The starting design is a 115-residue nanobody that rests all three of its binding loops, the CDRs, against a BrnT family toxin from Cyanophyceae.

Target sequence: MFPLQKEAEMVFFDPLAIHDLDPGCITEERFIAVGMGNMGSLLVVIYTLRGEVIRLISARRATKQERKTYEKGI

Starting nanobody: EVQLVESGGGLVQTGDSLRLSCAASGSNIIILFMAWFRQAPGKQRELVARVLSINRAKYADFAKVRFTISRDTAKQTVYLQMSSLRPEDTAVYYCAVTTPYGPYWGQGTQVTVSS

Predicted complex (target, then binder):
């Protein structure tokens, strides 16, 4: 279990979360989600698919610029 | 509790095209990925294509040229346009979706390509 993992799991239930490919990894297909955790923080979550199941890799709090991007998408 | 309804399979000839459809239904569902897999007799199930959004799709090598995956988010439906079909494309084609609660799979639709 990594830091913020339980809070980050709630990002996948945010219907406004922004998902895209993670450009920083070329050895496997990774994805990035920007969305709200259950403690009211905006998080950036790196994840992958294993057998069509979401597998969390890491999570951090969003920067101010990432928050602006999220807010414009809503 | 996502229900998947696949359609569009059948018997066709080499060189024909087919369009597979898979509609997902369920109340208040969040679908992150929609995908097509296939399984030929005696073989392992393999990814054909997966789509996150219209501009973010991944294809297996055998599918890159001849198949196109697309997604209609308003209808929660994924399509697989198959062109220039060959006997080796004969398989059961399965729809799959990825949700926060895990994956869901359709029942499969048979595609048979005769020579």
């Amino acid at each position: 279990m990594f830091p913020l993992q339980k809070e980050a799991e709630m990002v996948f239930f945010d219907p406004l979360a922004i998902h895209d490919l993670d450009p920083g990894c070329i050895t496997e297909e990774r994805f990035i989600a920007v969305g709200m955790g259950n403690m009211g923080s905006l998080l950036v979550v790196i994840y992958t698919l294993r057998g069509e199941v979401i597998r969390l890799i890491s999570a951090r709090r969003a920067t101010k610029q990432e928050r602006k991007t999220y807010e414009k998408g809503i | 509790e996502v229900q998947l309804v696949e359609s569009g399979g059948g018997l066709v000839q080499t060189g024909d095209s087919l369009r597979l459809s898979c509609a997902a239904s369920g109340s208040n569902i969040i679908i992150l990925f929609m995908a097509w897999f296939r399984q030929a007799p005696g073989k392992q199930r393999e990814l054909v294509a997966r789509v996150l959004s219209i501009n973010r799709a991944k294809y297996a090598d055998f599918a890159k040229v001849r198949f196109t995956i697309s997604r209609d988010t308003a209808k929660q439906t994924v399509y697989l346009q198959m062109s220039s079909l060959r006997p080796e494309d004969t398989a059961v084609y399965y729809c799959a979706v990825t949700t926060p609660y895990g994956p869901y799979w359709g029942q499969g639709t048979q595609v048979t390509v005769s020579s």

Residues are numbered sequentially along each chain, not by an antibody scheme. CDR1 and CDR3 cover a hydrophobic patch formed by the target's Phe12, Phe13 and Ile54. CDR1 and CDR2 meet at target Phe31, and basic side chains in CDR2 pair with the target's acidic Asp20, Glu29 and Glu52.

All structures and binding outcomes here are predictions, with no experimental measurements behind them. Each mutant is built on the best design so far and compared with it.

## Pro103→Thr

In CDR3, Pro103 lies against target Glu52 and Val53. What does Pro103→Thr do there?

Prediction: The effect is negative. Threonine hydrogen-bonds to the backbone of target Glu52 but leaves Val53, and some packing elsewhere disappears. The added bonding apparently does not repay those losses.

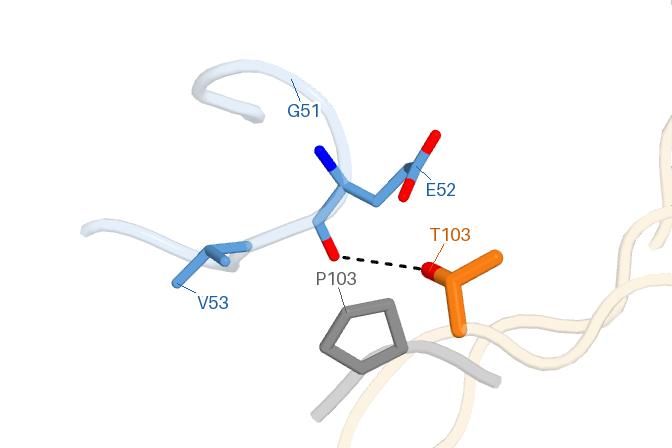
Pro103→Thr beside target Glu52 and Val53, with the old side chain in gray, the new one in orange and target residues in blue. The close-ups each come from a single predicted structure, whose polar contacts are dashed; the discussion ignores those that don't recur across predictions.

## Ile30→Lys and Phe33→Leu

In CDR1, Ile30 touches target Phe13 and Pro15, while Phe33 meets target Phe31, Tyr47 and Leu49. How do Ile30→Lys and Phe33→Leu fare?

Prediction: The pair is computed to be highly unfavorable, and no reliable binding pose emerges. A charge beside hydrophobic residues or the loss of an aromatic ring could each be responsible.

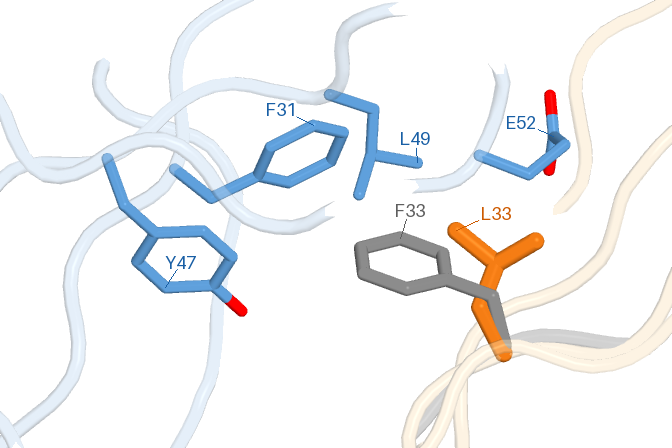
Phe33→Leu, overlaid on the earlier design's pose, near target Phe31, Tyr47 and Leu49.

## Phe33→Leu and Thr98→Ile

Thr98 in CDR3 hydrogen-bonds to the backbone of target Glu52 and touches target Ile54. What if Thr98→Ile accompanies Phe33→Leu, which replaces the ring beside target Phe31 and Tyr47?

Prediction: This mutant is far inferior by the score and cannot be placed with confidence. Isoleucine lacks threonine's hydrogen-bonding hydroxyl. Two poor results with Leu33 suggest that the ring matters, though that mutation is never tested alone.

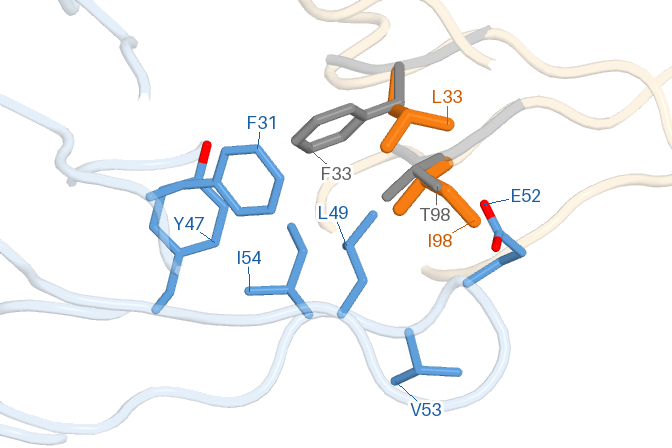
Thr98→Ile and Phe33→Leu, overlaid on the earlier pose, with target Phe31, Tyr47, Glu52 and Ile54.

## Leu32→Gln and Tyr101→Trp

The binder's Leu32 sits among target Phe12, His19 and Ile54, and its Tyr101 leans on target Phe13. What follows from Leu32→Gln with Tyr101→Trp?

Prediction: Together they are predicted to be very harmful, leaving the binding pose uncertain. A polar amide may suit this largely hydrophobic spot poorly, or tryptophan may be too bulky.

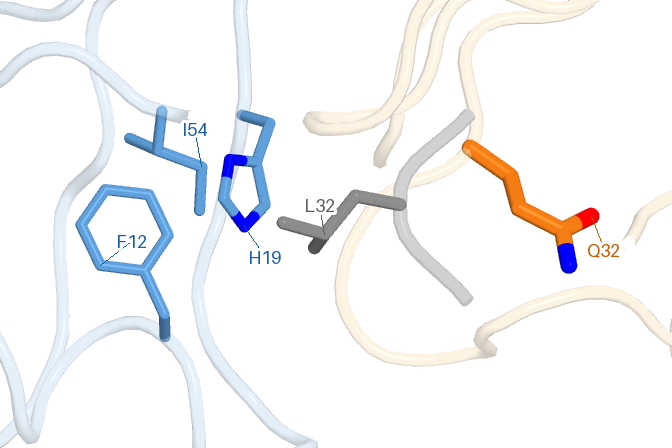
Leu32→Gln among target Phe12, His19 and Ile54.

## Arg50→Lys and Pro103→Leu

Arg50 in CDR2 forms salt bridges with target Glu29 and Glu52 and touches Leu49. How does Arg50→Lys combine with Pro103→Leu, beside target Glu52 and Val53?

Prediction: The effect is strongly negative, with no dependable model of the complex. Lysine keeps the charge but may not span both glutamates as arginine's broad tip does. Leu103 could also contribute.

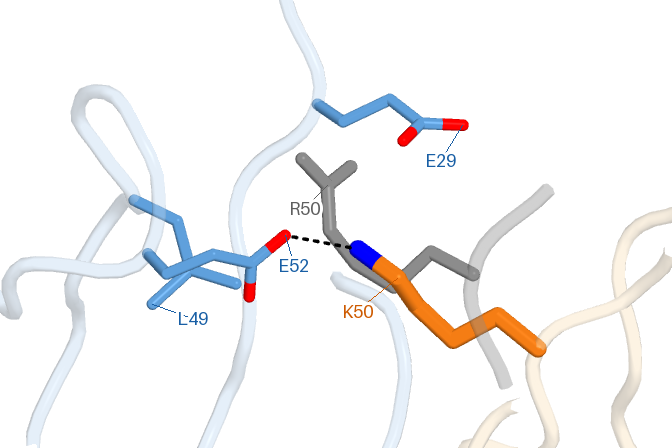
Arg50→Lys with target Glu29, Leu49 and Glu52.

## Pro103→Val

What happens when Pro103→Val alone replaces the ring that touches target Glu52 and Val53?

Prediction: The mutation is computed to be favorable, and Val103 is carried forward. Valine keeps both contacts, while binder Ile30 loses target Pro15. The contacts do not explain the gain, though replacing a rigid proline may let the loop settle more comfortably.

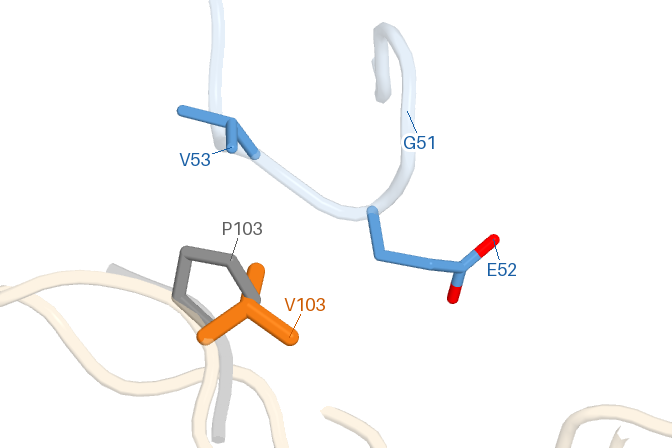
Pro103→Val beside target Gly51, Glu52 and Val53.

## Ile30→Pro and Val103→Thr

Binder Ile30 now touches target Phe13, and Val103 rests on target Glu52 and Val53. What comes of Ile30→Pro with Val103→Thr?

Prediction: By the score, the mutant is far inferior. Pro30 still reaches target Phe13, but Thr103 only grazes target Glu52, and binder Thr98 loses its hydrogen bond to that residue's backbone. A loosened CDR3 is a plausible cause.

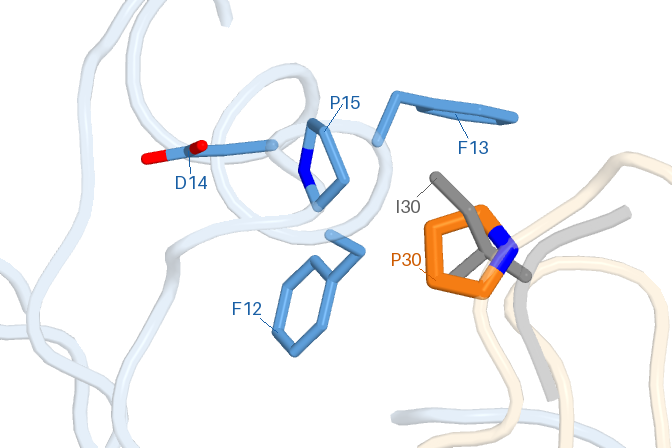
Ile30→Pro near target Phe13, Asp14 and Pro15.

## Lys58→Arg and Val103→Thr

Lys58 in CDR2 makes a salt bridge with target Glu29. Suppose Lys58→Arg joins Val103→Thr, at the contact with target Glu52 and Val53: what changes?

Prediction: The combination is very harmful in the model. Arg58 trades its salt bridge for contact with target Leu21. Thr103 bonds to the backbone of target Glu52, but binder Thr98 lets go of both that backbone and target Ile54. These losses probably outweigh the gains.

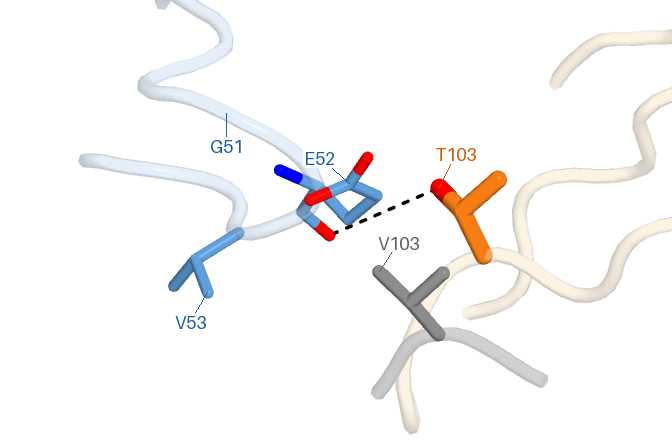
Val103→Thr next to target Glu52 and Val53.

## Arg50→Asn and Arg56→Ile

Binder Arg50 pairs with target Glu29 and Glu52, while Arg56 pairs with target Asp20 and touches Leu21. What is the effect of Arg50→Asn plus Arg56→Ile?

Prediction: It is strongly negative, and the nanobody finds no convincing position. Removing two positive charges likely leaves the target's acidic side chains short of partners.

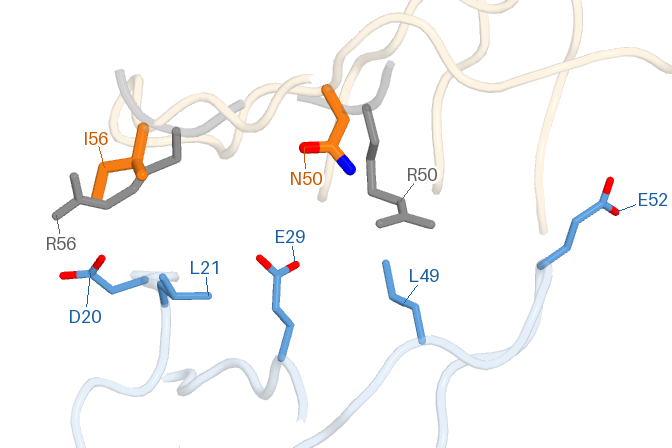
Arg50→Asn and Arg56→Ile with target Asp20, Glu29 and Glu52.

## Leu52→Ser and Arg56→Met

In CDR2, Leu52 covers target His19, Asp20 and Phe31, near the salt bridge from Arg56 to target Asp20. How does the design respond to Leu52→Ser and Arg56→Met?

Prediction: The change is computed to be highly unfavorable, with a pose too uncertain to interpret. Serine offers less packing surface and methionine has no charge, and either could matter.

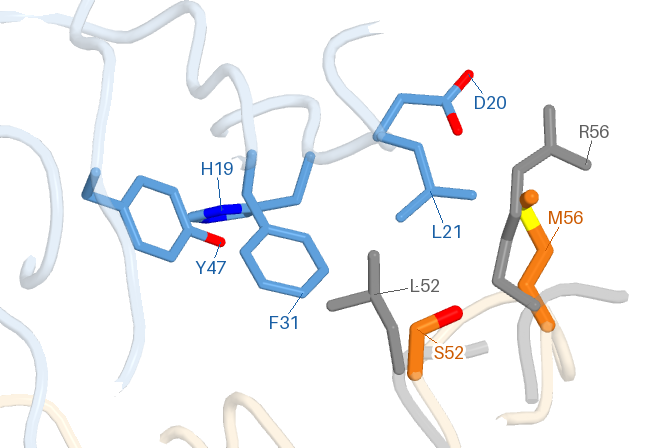
Leu52→Ser and Arg56→Met, superimposed on the earlier pose, near target His19, Asp20 and Phe31.

## Pro100→Ile and Val103→Thr

In CDR3, Pro100 touches target Phe12 and Phe13, and Val103 touches target Glu52 and Val53. Where do Pro100→Ile and Val103→Thr lead?

Prediction: The mutant is superior by the score, and both mutations are kept. Ile100 holds both phenylalanines and also reaches target Ile54. Thr103 hydrogen-bonds to target Glu52, now including a backbone-to-backbone bond, although binder Arg50 loses its salt bridge there.

Fuller hydrophobic packing may explain the gain. Since Thr103 also appears in the unfavorable mutants above, its value seems to depend on its surroundings.

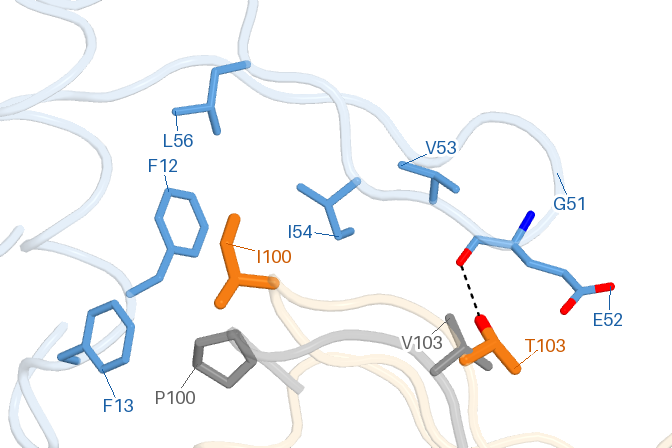
Pro100→Ile and Val103→Thr with target Phe12, Phe13, Glu52 and Ile54.

## Thr99→Ile and Thr103→Arg

Binder Thr99 only brushes target Ile54, whereas Thr103 is bonded to the backbone of target Glu52. What do Thr99→Ile and Thr103→Arg bring?

Prediction: They are predicted to be very harmful. Ile99 remains peripheral. Arg103 touches target Glu52 without the hydrogen bonds, and binder Trp105 loses its hold on the same residue. Disruption around that glutamate is the likely cost.

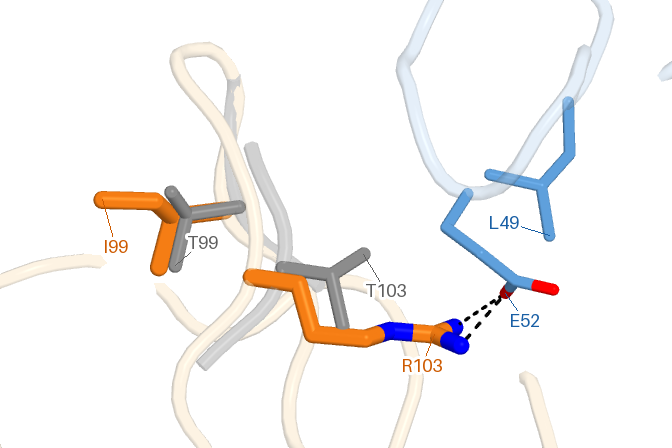
Thr103→Arg and Thr99→Ile, with target Leu49 and Glu52.

## Ile30→Pro and Leu52→His

At this stage binder Ile30 contacts target Phe13, Asp14 and Pro15, and binder Leu52 contacts target His19, Asp20 and Phe31. How do Ile30→Pro and Leu52→His play out?

Prediction: The effect is positive, and both enter the best design so far. Pro30 touches only target Phe13. His52 stays against target His19 and Phe31 and adds a hydrogen bond to Tyr47. Elsewhere, binder Ile29 reaches target Phe13 and the binder's own Ile54 meets target His19 and Asp20, while Arg56 loses its bridge to Asp20.

Histidine may suit this site because its ring can both pack and hydrogen-bond, but its contribution is not isolated.

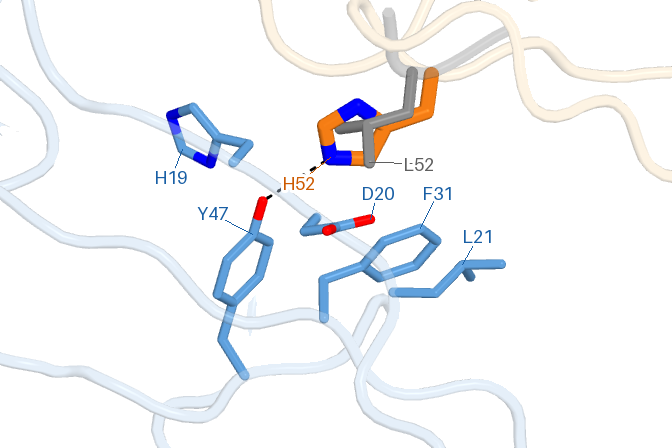
Leu52→His among target His19, Phe31 and Tyr47.

## Ile29→Leu and Leu32→Phe

In CDR1, Ile29 lies on target Phe13, and Leu32 on target Phe12, His19 and Ile54. What results from Ile29→Leu with Leu32→Phe?

Prediction: The pair is computed to be unfavorable. Both positions keep their partners, but binder Pro30 loses target Phe13, and Arg50 loses its salt bridge to target Glu29. The larger ring may nudge the nanobody out of place.

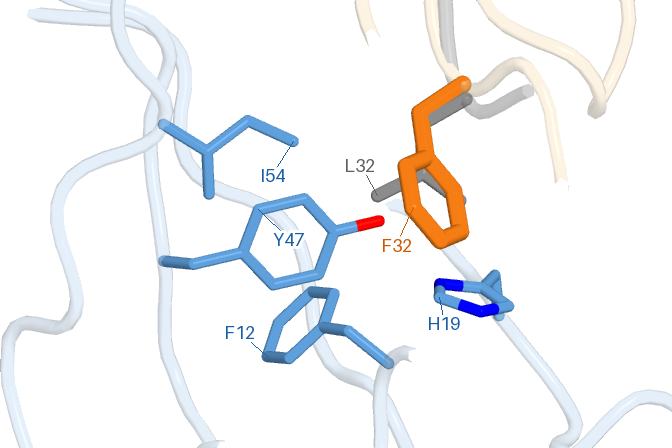
Leu32→Phe against target Phe12, His19 and Ile54.

## Leu32→Ala and Tyr101→Arg

Leu32→Ala shortens the side chain facing target Phe12, His19 and Ile54, and Tyr101→Arg replaces a ring on target Phe13. How does this mutant compare?

Prediction: It is inferior by the score. Arg101 still lies against target Phe13, but Ala32 retains only a glancing contact with target Ile54. The space left unfilled is the likelier explanation.

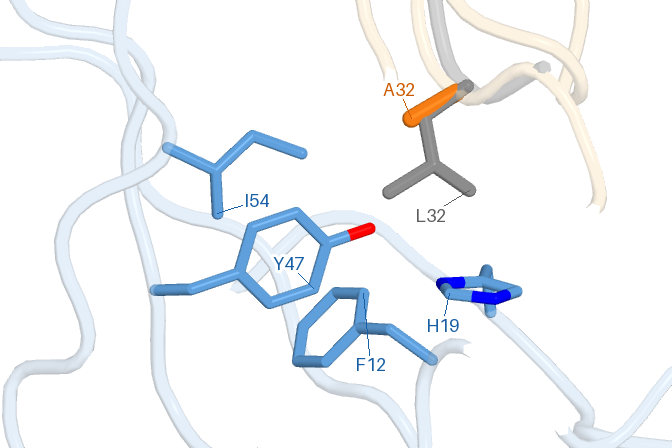
Leu32→Ala facing target Phe12, His19 and Ile54.

## Ile29→Val and Thr99→Phe

Binder Ile29 touches target Phe13, while Thr99 scarcely reaches target Ile54. What about Ile29→Val with Thr99→Phe?

Prediction: The pair is predicted to be harmless, scoring about the same, and is not carried forward. Val29 keeps its contact and Phe99 stays marginal, which suggests that extra bulk there finds little to grip.

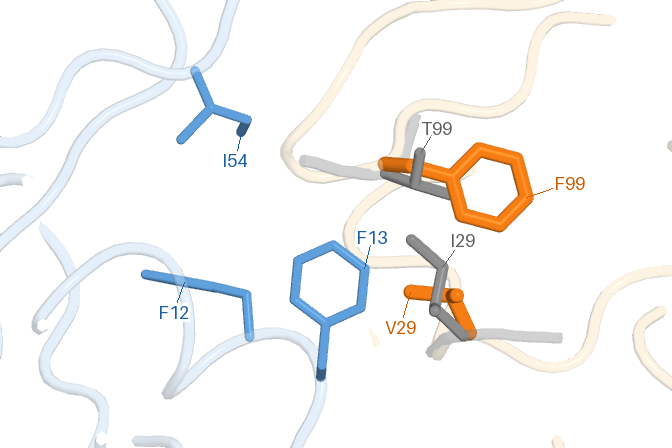
Ile29→Val and Thr99→Phe with target Phe12, Phe13 and Ile54.

## What the target wants

The best design overall carries Ile30→Pro, Leu52→His, Pro100→Ile and Pro103→Thr, the last by way of valine. It is far superior to the start by the score, and its interface is predicted with confidence.

Final nanobody: EVQLVESGGGLVQTGDSLRLSCAASGSNIPILFMAWFRQAPGKQRELVARVHSINRAKYADFAKVRFTISRDTAKQTVYLQMSSLRPEDTAVYYCAVTTIYGTYWGQGTQVTVSS

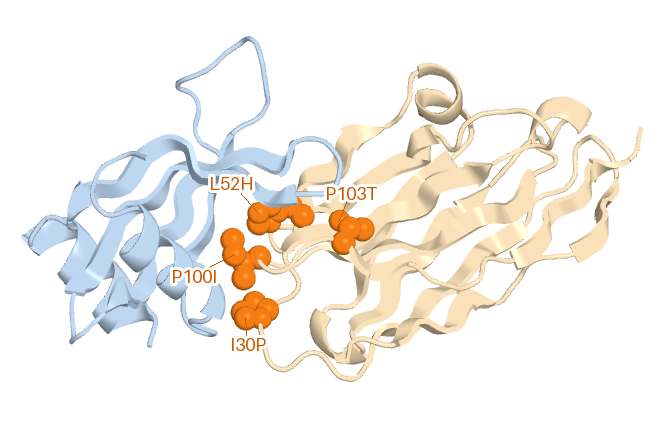
The final complex, with the target in pale blue, the binder in pale orange and side chains that differ from the start as orange spheres.

The predictions favor hydrophobic cover for target Phe12, Phe13 and Ile54, supplied by binder Ile29, Pro30, Leu32, Ile100 and Tyr101. Position 32 seems to need a medium-sized nonpolar side chain. Near target Phe31, they favor Phe33 and a ring at binder position 52 that can hydrogen-bond to target Tyr47.

The acidic residues appear best served by positive charge in CDR2, with Arg50 and Arg56 both ending up paired with target Glu29. Target Glu52 is held by Thr103, favored in the company of Ile100, and by the framework's Arg45 and Trp105.

Most mutations come in pairs, so individual lessons are tentative. Still, the predictions argue against putting polar or charged side chains into CDR1's hydrophobic contacts, resizing Leu32, removing the Phe33 ring or the CDR2 arginines, and breaking CDR3's hydrogen bonds to the backbone of target Glu52.